Side-chain changes in a minibinder for a Streptomyces DUF6415 protein

The target, a DUF6415 family natural product biosynthesis protein from Streptomyces: MIPQTSYERSPLPRTEILDTARRALDGDALSADEARELVRLLRVHVGLLVPRVEELARSLPAGEQGRCLALASVEEAQRKLRAGPTAGIGPERRVQQLARMCRALVFHEEELRRARTRTLST

The starting minibinder, 89 residues long: MAYEEAAEQLLSSRVSLRSLVEFAVVFYDADTRPEELLDDIVERLGSPQARAFLRAFEKYAERIDEGEDEDEAEEELEEEYEEELEEEA

Co-folded model of the target and the binder:
């Protein structure tokens, strides 16, 4: 596991975020302690991704493909981060939800970067 | 609200299927049901794309709940959507 080198100088690489999410989704049986640790780490990753995706989306014209999808995803991700623990769902399900959210936000970031490259070429 | 614009892009077919899947995955959980997001699309049932996506996404959600690998389920979603869309034509 190599989710190191977090906040000091460089942005967290996409591969590190995706690796953590993959492990969370592929885990056989997570103990309650393991699930809580993954929730903490995944929440950190979502919190780093949200402003990156939002800023990139805002740098694009309002009609740009995928911009509104990405902004809607950011709003929902922020809502889920603020909501905290959800009554009635266990940490294992929450790990899965956060991991899927990380994957989706990374995808939105990649799509918006491609769109920005096209916008600059025009 | 940004999701209304997303619904318009879905109905216009201006976004890729992968973009729609990743968008819907963020909203999928016990707190927010995909049906709430897609109600506007369902009300506009003149769109074969929206109906095809809804049917395919419901199967995707069942596969995820049953523990299928997420990458595989996304590939199956794309195939199912295209199949459903042809049936809607």
């Amino acid at each position: 596991m190599i989710p190191q080198t977090s906040y000091e100088r460089s942005p967290l690489p996409r591969t590190e975020i995706l690796d953590t999410a993959r492990r969370a989704l592929d885990g056989d049986a997570l103990s309650a302690d393991e699930a809580r640790e993954l929730v903490r780490l995944l929440r950190v990753h979502v919190g780093l991704l949200v402003p990156r995706v939002e800023e990139l989306a805002r740098s694009l014209p309002a009609g740009e493909q995928g911009r509104c999808l990405a902004l809607a995803s950011v709003e929902e991700a922020q809502r889920k981060l603020r909501a905290g623990p959800t009554a009635g769902i266990g940490p294992e399900r929450r790990v899965q939800q956060l991991a899927r959210m990380c994957r989706a936000l990374v995808f939105h970031e990649e799509e918006l970067r491609r769109a920005r490259t096209r916008t600059l070429s025009t | 609200m940004a999701y209304e614009e997303a619904a318009e892009q879905l109905l216009s077919s201006r976004v890729s299927l992968r973009s729609l899947v990743e968008f819907a995955v963020v909203f999928y959980d016990a707190d927010t049901r995909p049906e709430e997001l897609l109600d506007d699309i369902v009300e506009r049932l003149g769109s074969p794309q929206a109906r095809a996506f809804l049917r395919a996404f419901e199967k995707y959600a069942e596969r995820i709940d049953e523990g299928e690998d997420e990458d595989e389920a996304e590939e199956e979603l794309e195939e199912e959507y295209e199949e459903e869309l042809e049936e809607e034509a």

The target site is mostly helical, with nonpolar C68, L69, A72, A104 and F107 among charged residues such as E76, K80, R100 and R103. The binder's first helix lies against target C68, L69 and A72, and its second spans the surface from target F107 to K80. Its fifth helix supplies E70 and D71, which pair with target arginines.

The structures and outcomes here are all predictions, with no affinity measurements behind them. Every substitution is in the binder, and each trial is compared with the best design so far, called the reference.

Trial 1. What do V26L and E70T do together? Result: the variant comes out behind in the prediction and is dropped. In the reference, V26 on helix 2 rests against target S73 and E76, while E70 forms a salt bridge with target R100. Threonine cannot supply that charge, a plausible cost, but the variant has no reliable modelled placement in which to check.

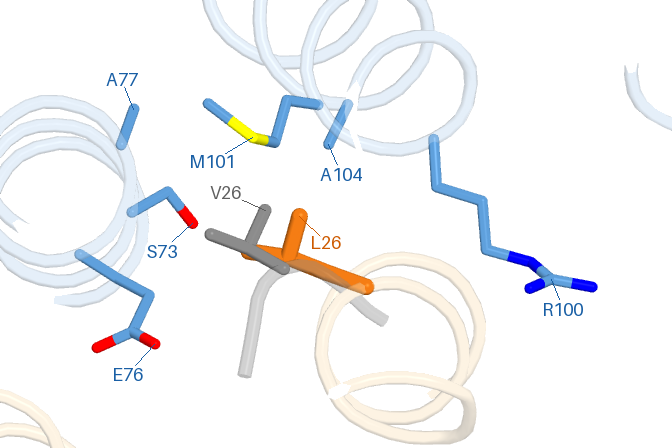
V26L near target S73, E76 and M101, with the old side chain gray, the new one orange and the target's residues blue. Dashes in these pictures mark polar contacts in a single prediction; some don't hold up in repeat predictions, and the text doesn't count them.

Trial 2. How does Q9N fare with T32K? Result: the prediction is about level, and the reference stays. Q9 on helix 1 lies against target C68, whereas the shorter asparagine only grazes it and target Q65. Loop position 32 makes no lasting contact either way.

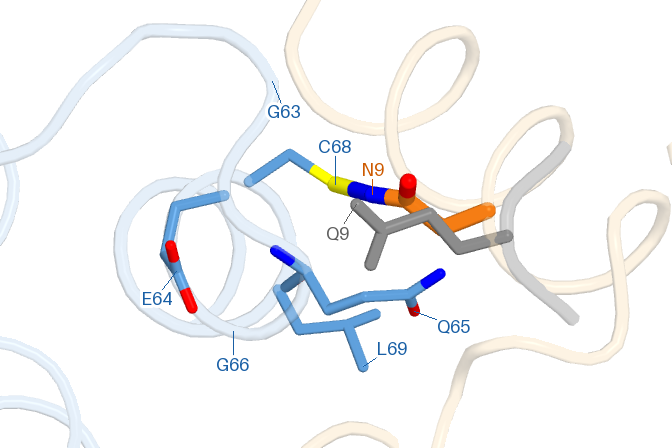
Q9N beside target Q65, C68 and L69.

Trial 3. What if Q9N is paired with F27E instead? Result: this is a poorer predicted binder, and it is set aside. F27 on helix 2 had leaned on target A72 and E76, and the new binding geometry is uncertain. Since Q9N was tolerated before, suspicion falls on F27E, which replaces a ring with a negative charge near a target glutamate.

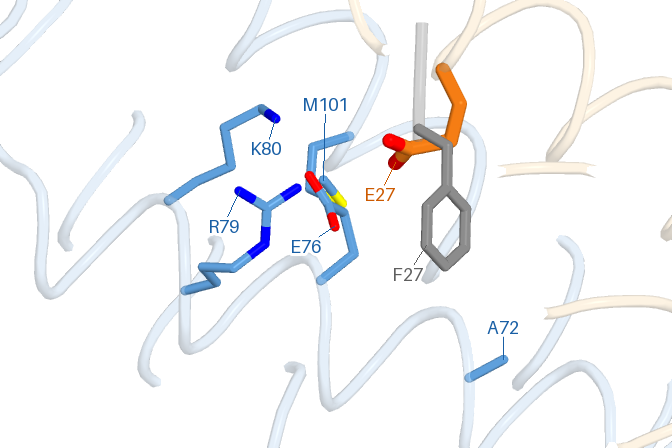
F27E near target A72, E76 and K80.

Trial 4. What comes of I64L with L77F? Result: the pair comes out behind in the prediction and is not kept. I64 on helix 4 only brushes target R100, L77 on helix 5 has no consistent target contact, and the variant cannot be placed with confidence. Those contacts do not explain the setback.

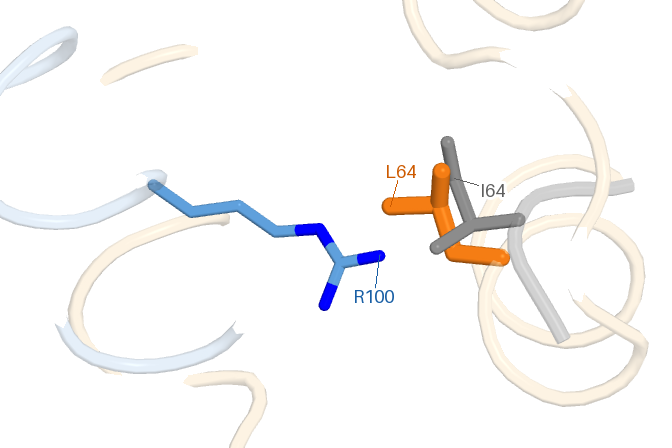
I64L beside target R100.

Trial 5. How does helix 1 respond to A2D and E5I? Result: predicted binding is about the same, so the reference stands. A2 had touched target A72 and E5 target C68, and neither replacement holds on. Binder F27 also leaves target A72, while binder D65 gains a salt bridge to target R93 that may offset the losses.

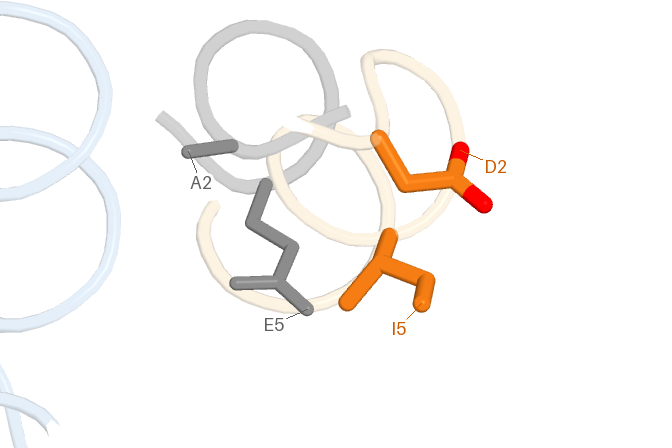
A2D and E5I, with the old binder laid onto the new pose and no target residue close enough to draw.

Trial 6. What happens with A6E and I64L? Result: the variant ties in the prediction and is not adopted. Glutamate gives up alanine's contact with target L69, and binder A2, E5 and Q9 lose their packing too, suggesting that helix 1 contributes little at this stage. L64 skims target R100 as isoleucine did, and its tolerance here points toward L77F as the trouble in trial 4.

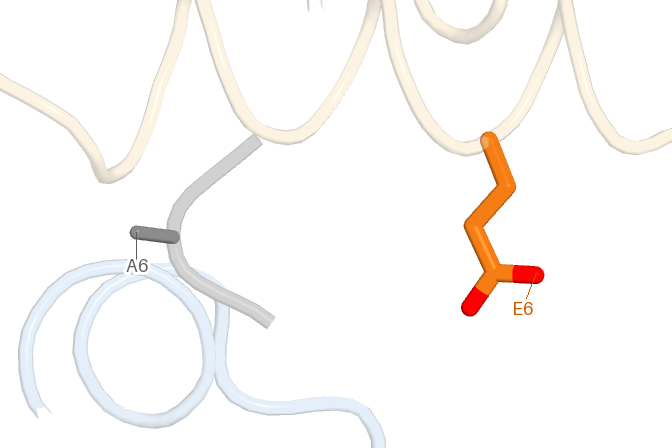
A6E, with the old binder overlaid on the new pose and no target residue within drawing range.

Trial 7. What is the effect of V15M with V26I? Result: the design is a poorer predicted binder and is discarded. Loop residue V15 had sat against target L69, and V26 against target S73 and E76. Either larger side chain might fit awkwardly, but without a dependable model of the complex the cause stays open.

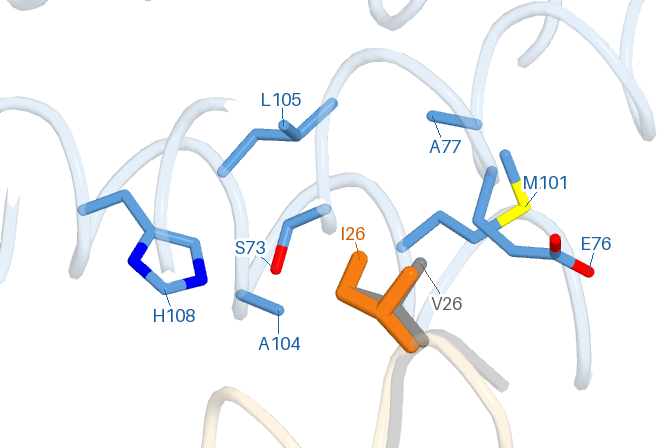
V26I among target S73, E76, M101 and A104.

Trial 8. Where does A2V with I64L land? Result: it is roughly even in the prediction, leaving the reference in place. Valine reaches target L71 as well as A72, but binder F27 slips off that alanine and position 64 loses its faint touch on target R100. The extra nonpolar reach brings no net benefit.

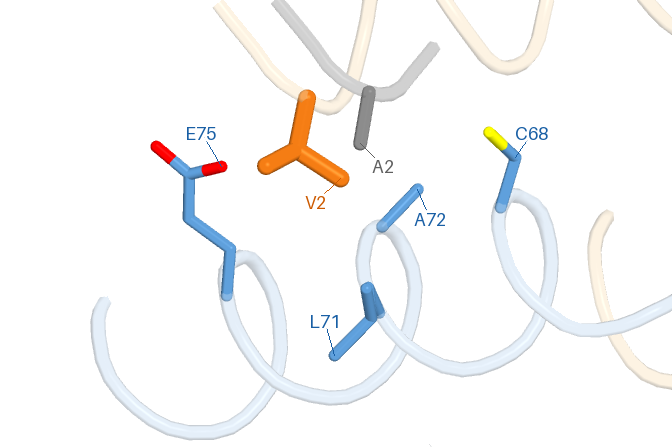
A2V near target L71, A72 and E75.

Trial 9. What follows from S19E and E22V on helix 2? Result: the pair comes out far ahead in the prediction and becomes the reference. S19 had only skimmed target L69, F107 and E111, whereas the longer glutamate hydrogen-bonds to target Q65 and lies along F107. V22 keeps the old contacts with target A104 and F107, probably suiting that nonpolar patch better than a carboxylate.

The binder also shifts. Its Y3, A6 and L10 gain contacts with target A72, C68 and L69 respectively, while its Q9 and V15 lose packing and its R14 loses a backbone hydrogen bond to target Q65. Neither substitution can be credited alone.

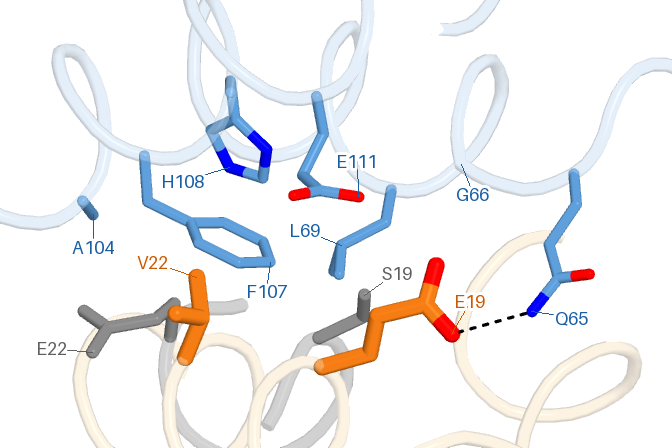
S19E and E22V with target Q65, L69, A104 and F107.

Trial 10. What do the smaller side chains of V15A and F23L bring? Result: this is a far better predicted binder, and both are carried forward. Position 15 has no stable contact before or after, and L23 touches target L69 more lightly than phenylalanine did. Binder E19 and V22 now reach that leucine, although binder Y3 and V26 lose packing. Removing the ring may let helix 2 settle differently, but the contacts hardly account for so large a gain.

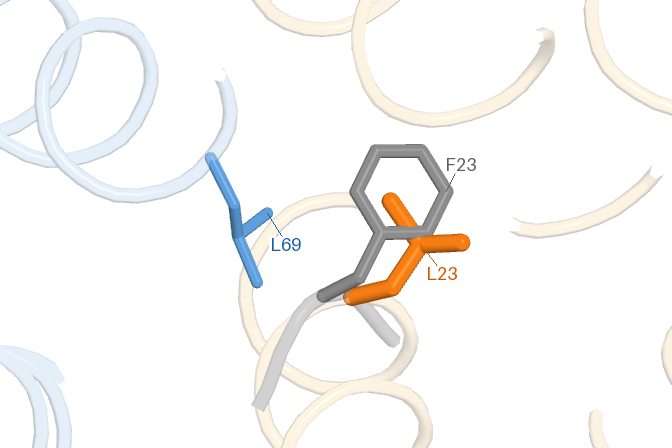
F23L beside target L69.

Trial 11. How do the aromatic substitutions E5F and I64W perform? Result: they come out far behind in the prediction and are rejected. E5 had rested on target C68, with I64 at the fringe of target R100. No trustworthy arrangement emerges for the variant, so crowding by either ring is only a guess.

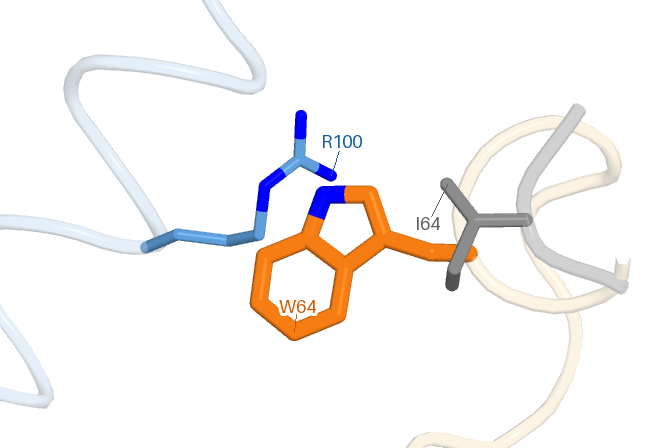
I64W near target R100, with the variant laid onto the earlier design's pose.

Trial 12. What does Y60F do on its own? Result: predicted binding is essentially unchanged, and tyrosine stays. Removing the hydroxyl from this helix 4 residue ends a marginal contact with target R100, which appears to matter little.

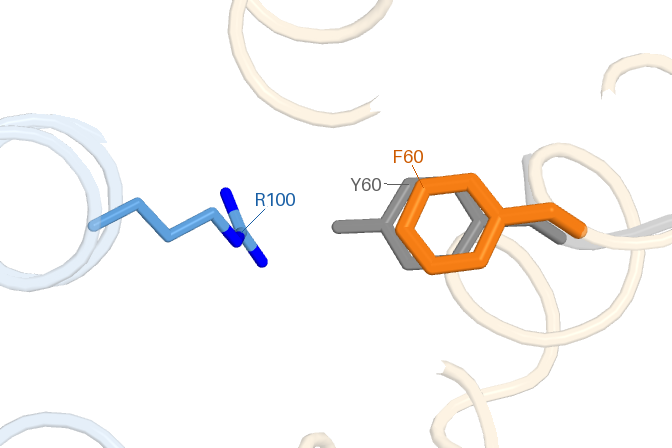
Y60F near target R100.

Trial 13. What about Q9F with A30D? Result: the variant is a far poorer predicted binder and goes no further. F9 loses glutamine's light touch on target C68. Loop residue 30 trades glancing contacts with target E76 and K80 for a salt bridge to target R93, and binder D29 gains one to target K80. However, binder E5, E19 and V22 come away from target C68, F107 and A104 respectively, and that lost packing seems to outweigh the new charge pairs.

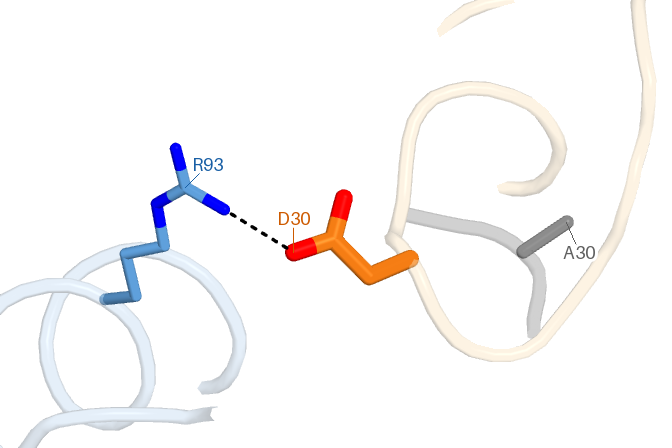
A30D and target R93, with the old binder laid onto the new pose.

Trial 14. How does Q9V alone compare? Result: it comes out ahead in the prediction and joins the reference. Valine, like glutamine, only grazes target C68. The gains lie elsewhere, as binder A2 makes a backbone hydrogen bond to target E75 and binder L23 settles onto target L69. A compact nonpolar residue here may help indirectly, by adjusting how the helices sit.

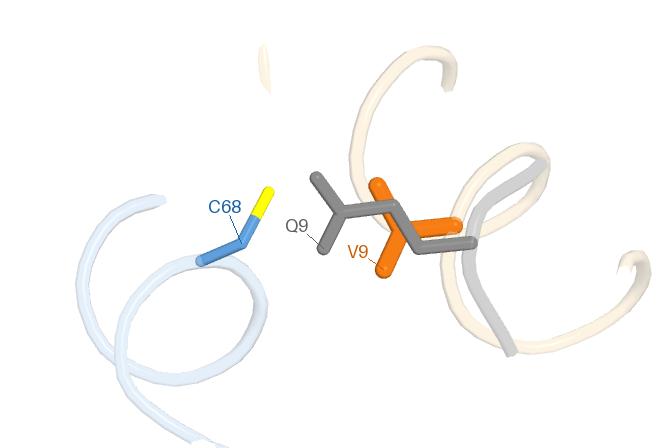
Q9V beside target C68.

Trial 15. What does R18L change? Result: it gives a far poorer predicted binder, so arginine remains. R18 on helix 2 lies against target F107, and the leucine variant finds no convincing placement. Arginine can cover an aromatic ring while offering positive charge to nearby target E111, and leucine's lack of that reach and charge may be the problem.

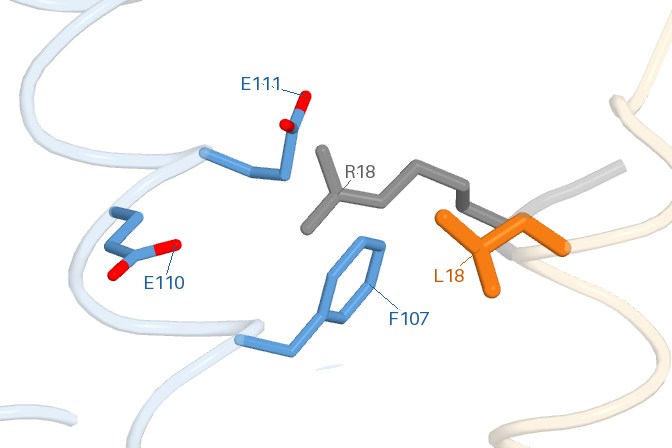
R18L near target F107, E110 and E111.

Trial 16. How do A6V and L10I play out on helix 1? Result: the design comes out far behind in the prediction and is abandoned. Both positions still meet target L69, but binder residues 5 and 6 leave target C68. Binder A2 loses its hydrogen bond and binder E19 leaves target F107, though binder V22 gains target H108. Both new side chains branch next to the backbone, which may hinder close seating of this part of the helix.

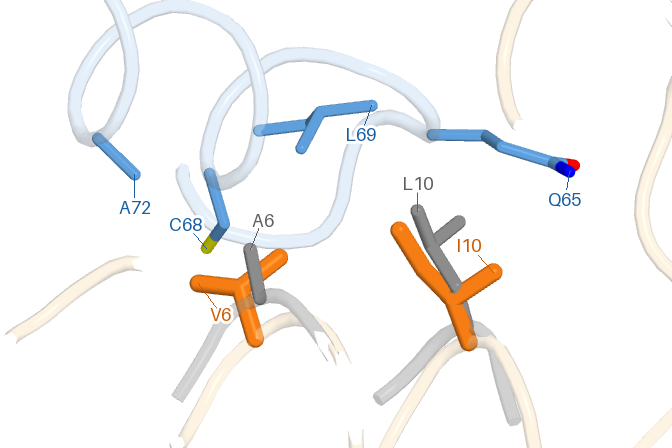
A6V and L10I with target C68, L69 and A72.

Trial 17. What happens when V26L is combined with S16P? Result: this is a better predicted binder and the new reference. Proline rests against target Q65, where loop residue S16 had no regular contact, and may also stiffen the loop. L26 lies against target A72, S73 and E76, a surface valine was scarcely reaching, while binder A2 loses its hydrogen bond to target E75. Either substitution could be responsible, and the contrast with trial 1 may reflect E70T there or the interface's changes since.

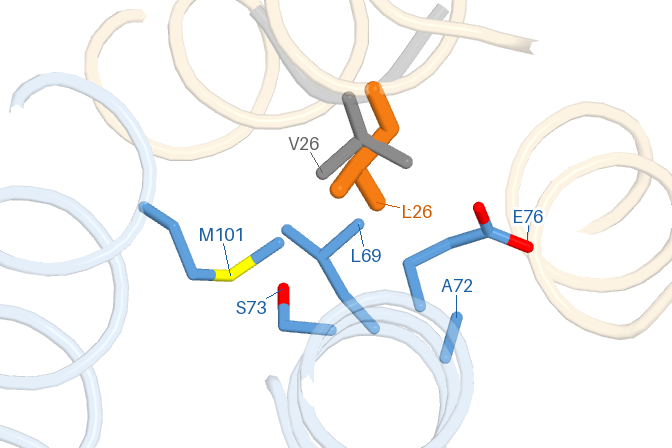
V26L with target A72, S73 and E76.

Trial 18. What do L26H and D29L yield? Result: they come out far behind in the prediction, and the reference holds. Histidine hydrogen-bonds to target S73 and touches target M101, but leaves target A72 and E76. L29 stays against target Q97 and R100, without aspartate's salt bridge to that arginine or the backbone hydrogen bond to target K80. Binder Y3 gains target A72, yet helix 2 loses packing on target L69 and A104. Lost charge pairing and looser packing could both contribute.

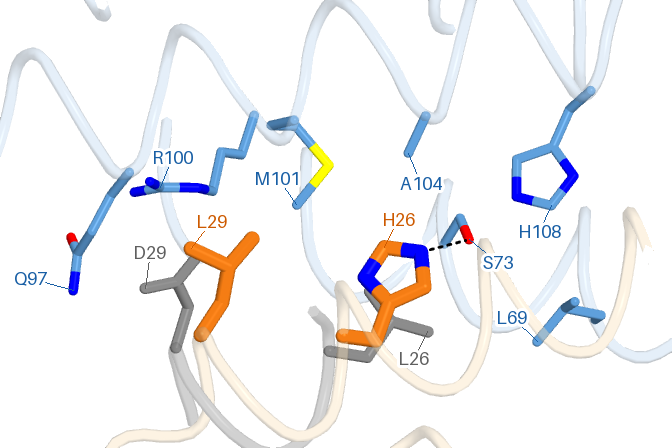
L26H and D29L among target S73, Q97, R100 and M101.

The best design overall is that of trial 17: MAYEEAAEVLLSSRAPLRELVVLAVLFYDADTRPEELLDDIVERLGSPQARAFLRAFEKYAERIDEGEDEDEAEEELEEEYEEELEEEA

It carries Q9V, V15A, S16P, S19E, E22V, F23L and V26L. It is a far better predicted binder than the start, with a confidently modelled interface.

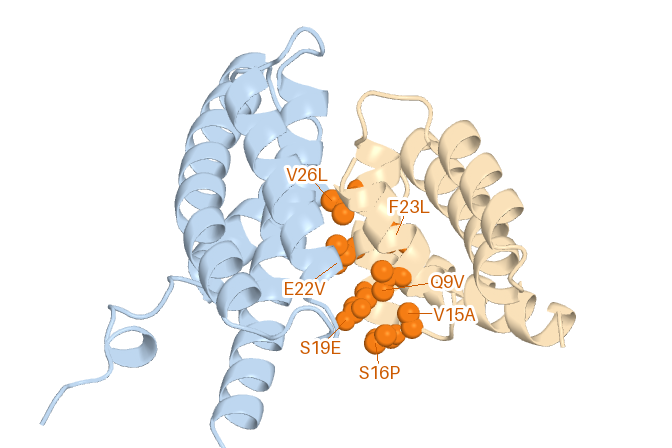
The whole final complex, with the target pale blue, the binder pale orange and side chains that differ from the start as orange spheres.

What does this target want from a binder? The predictions favor a second helix with moderately sized nonpolar side chains: V22 against target L69, A104 and F107, L23 on target L69, and L26 over target A72, S73 and E76. Beside them, long polar residues do double duty, with binder R18 and E19 both lying on target F107 while pairing with target E111 and Q65 respectively. Binder A6 and L10 help cover target L69, binder P16 meets target Q65, and valine is preferred at binder position 9. Acidic residues answer the target's arginines, with binder D29 and E70 at target R100, and binder D71 and E74 at target R103.

The predictions disfavor leucine at binder position 18. With less certainty, because these substitutions came in pairs, they also argue against aromatic rings at binder positions 5, 9, 64 and 77, branching next to the backbone at 6 and 10, histidine or isoleucine at 26, glutamate at 27, and removing the acids at 29 and 70. They favor keeping helix 2 seated on the target's nonpolar patch over adding a salt bridge or hydrogen bond at its expense.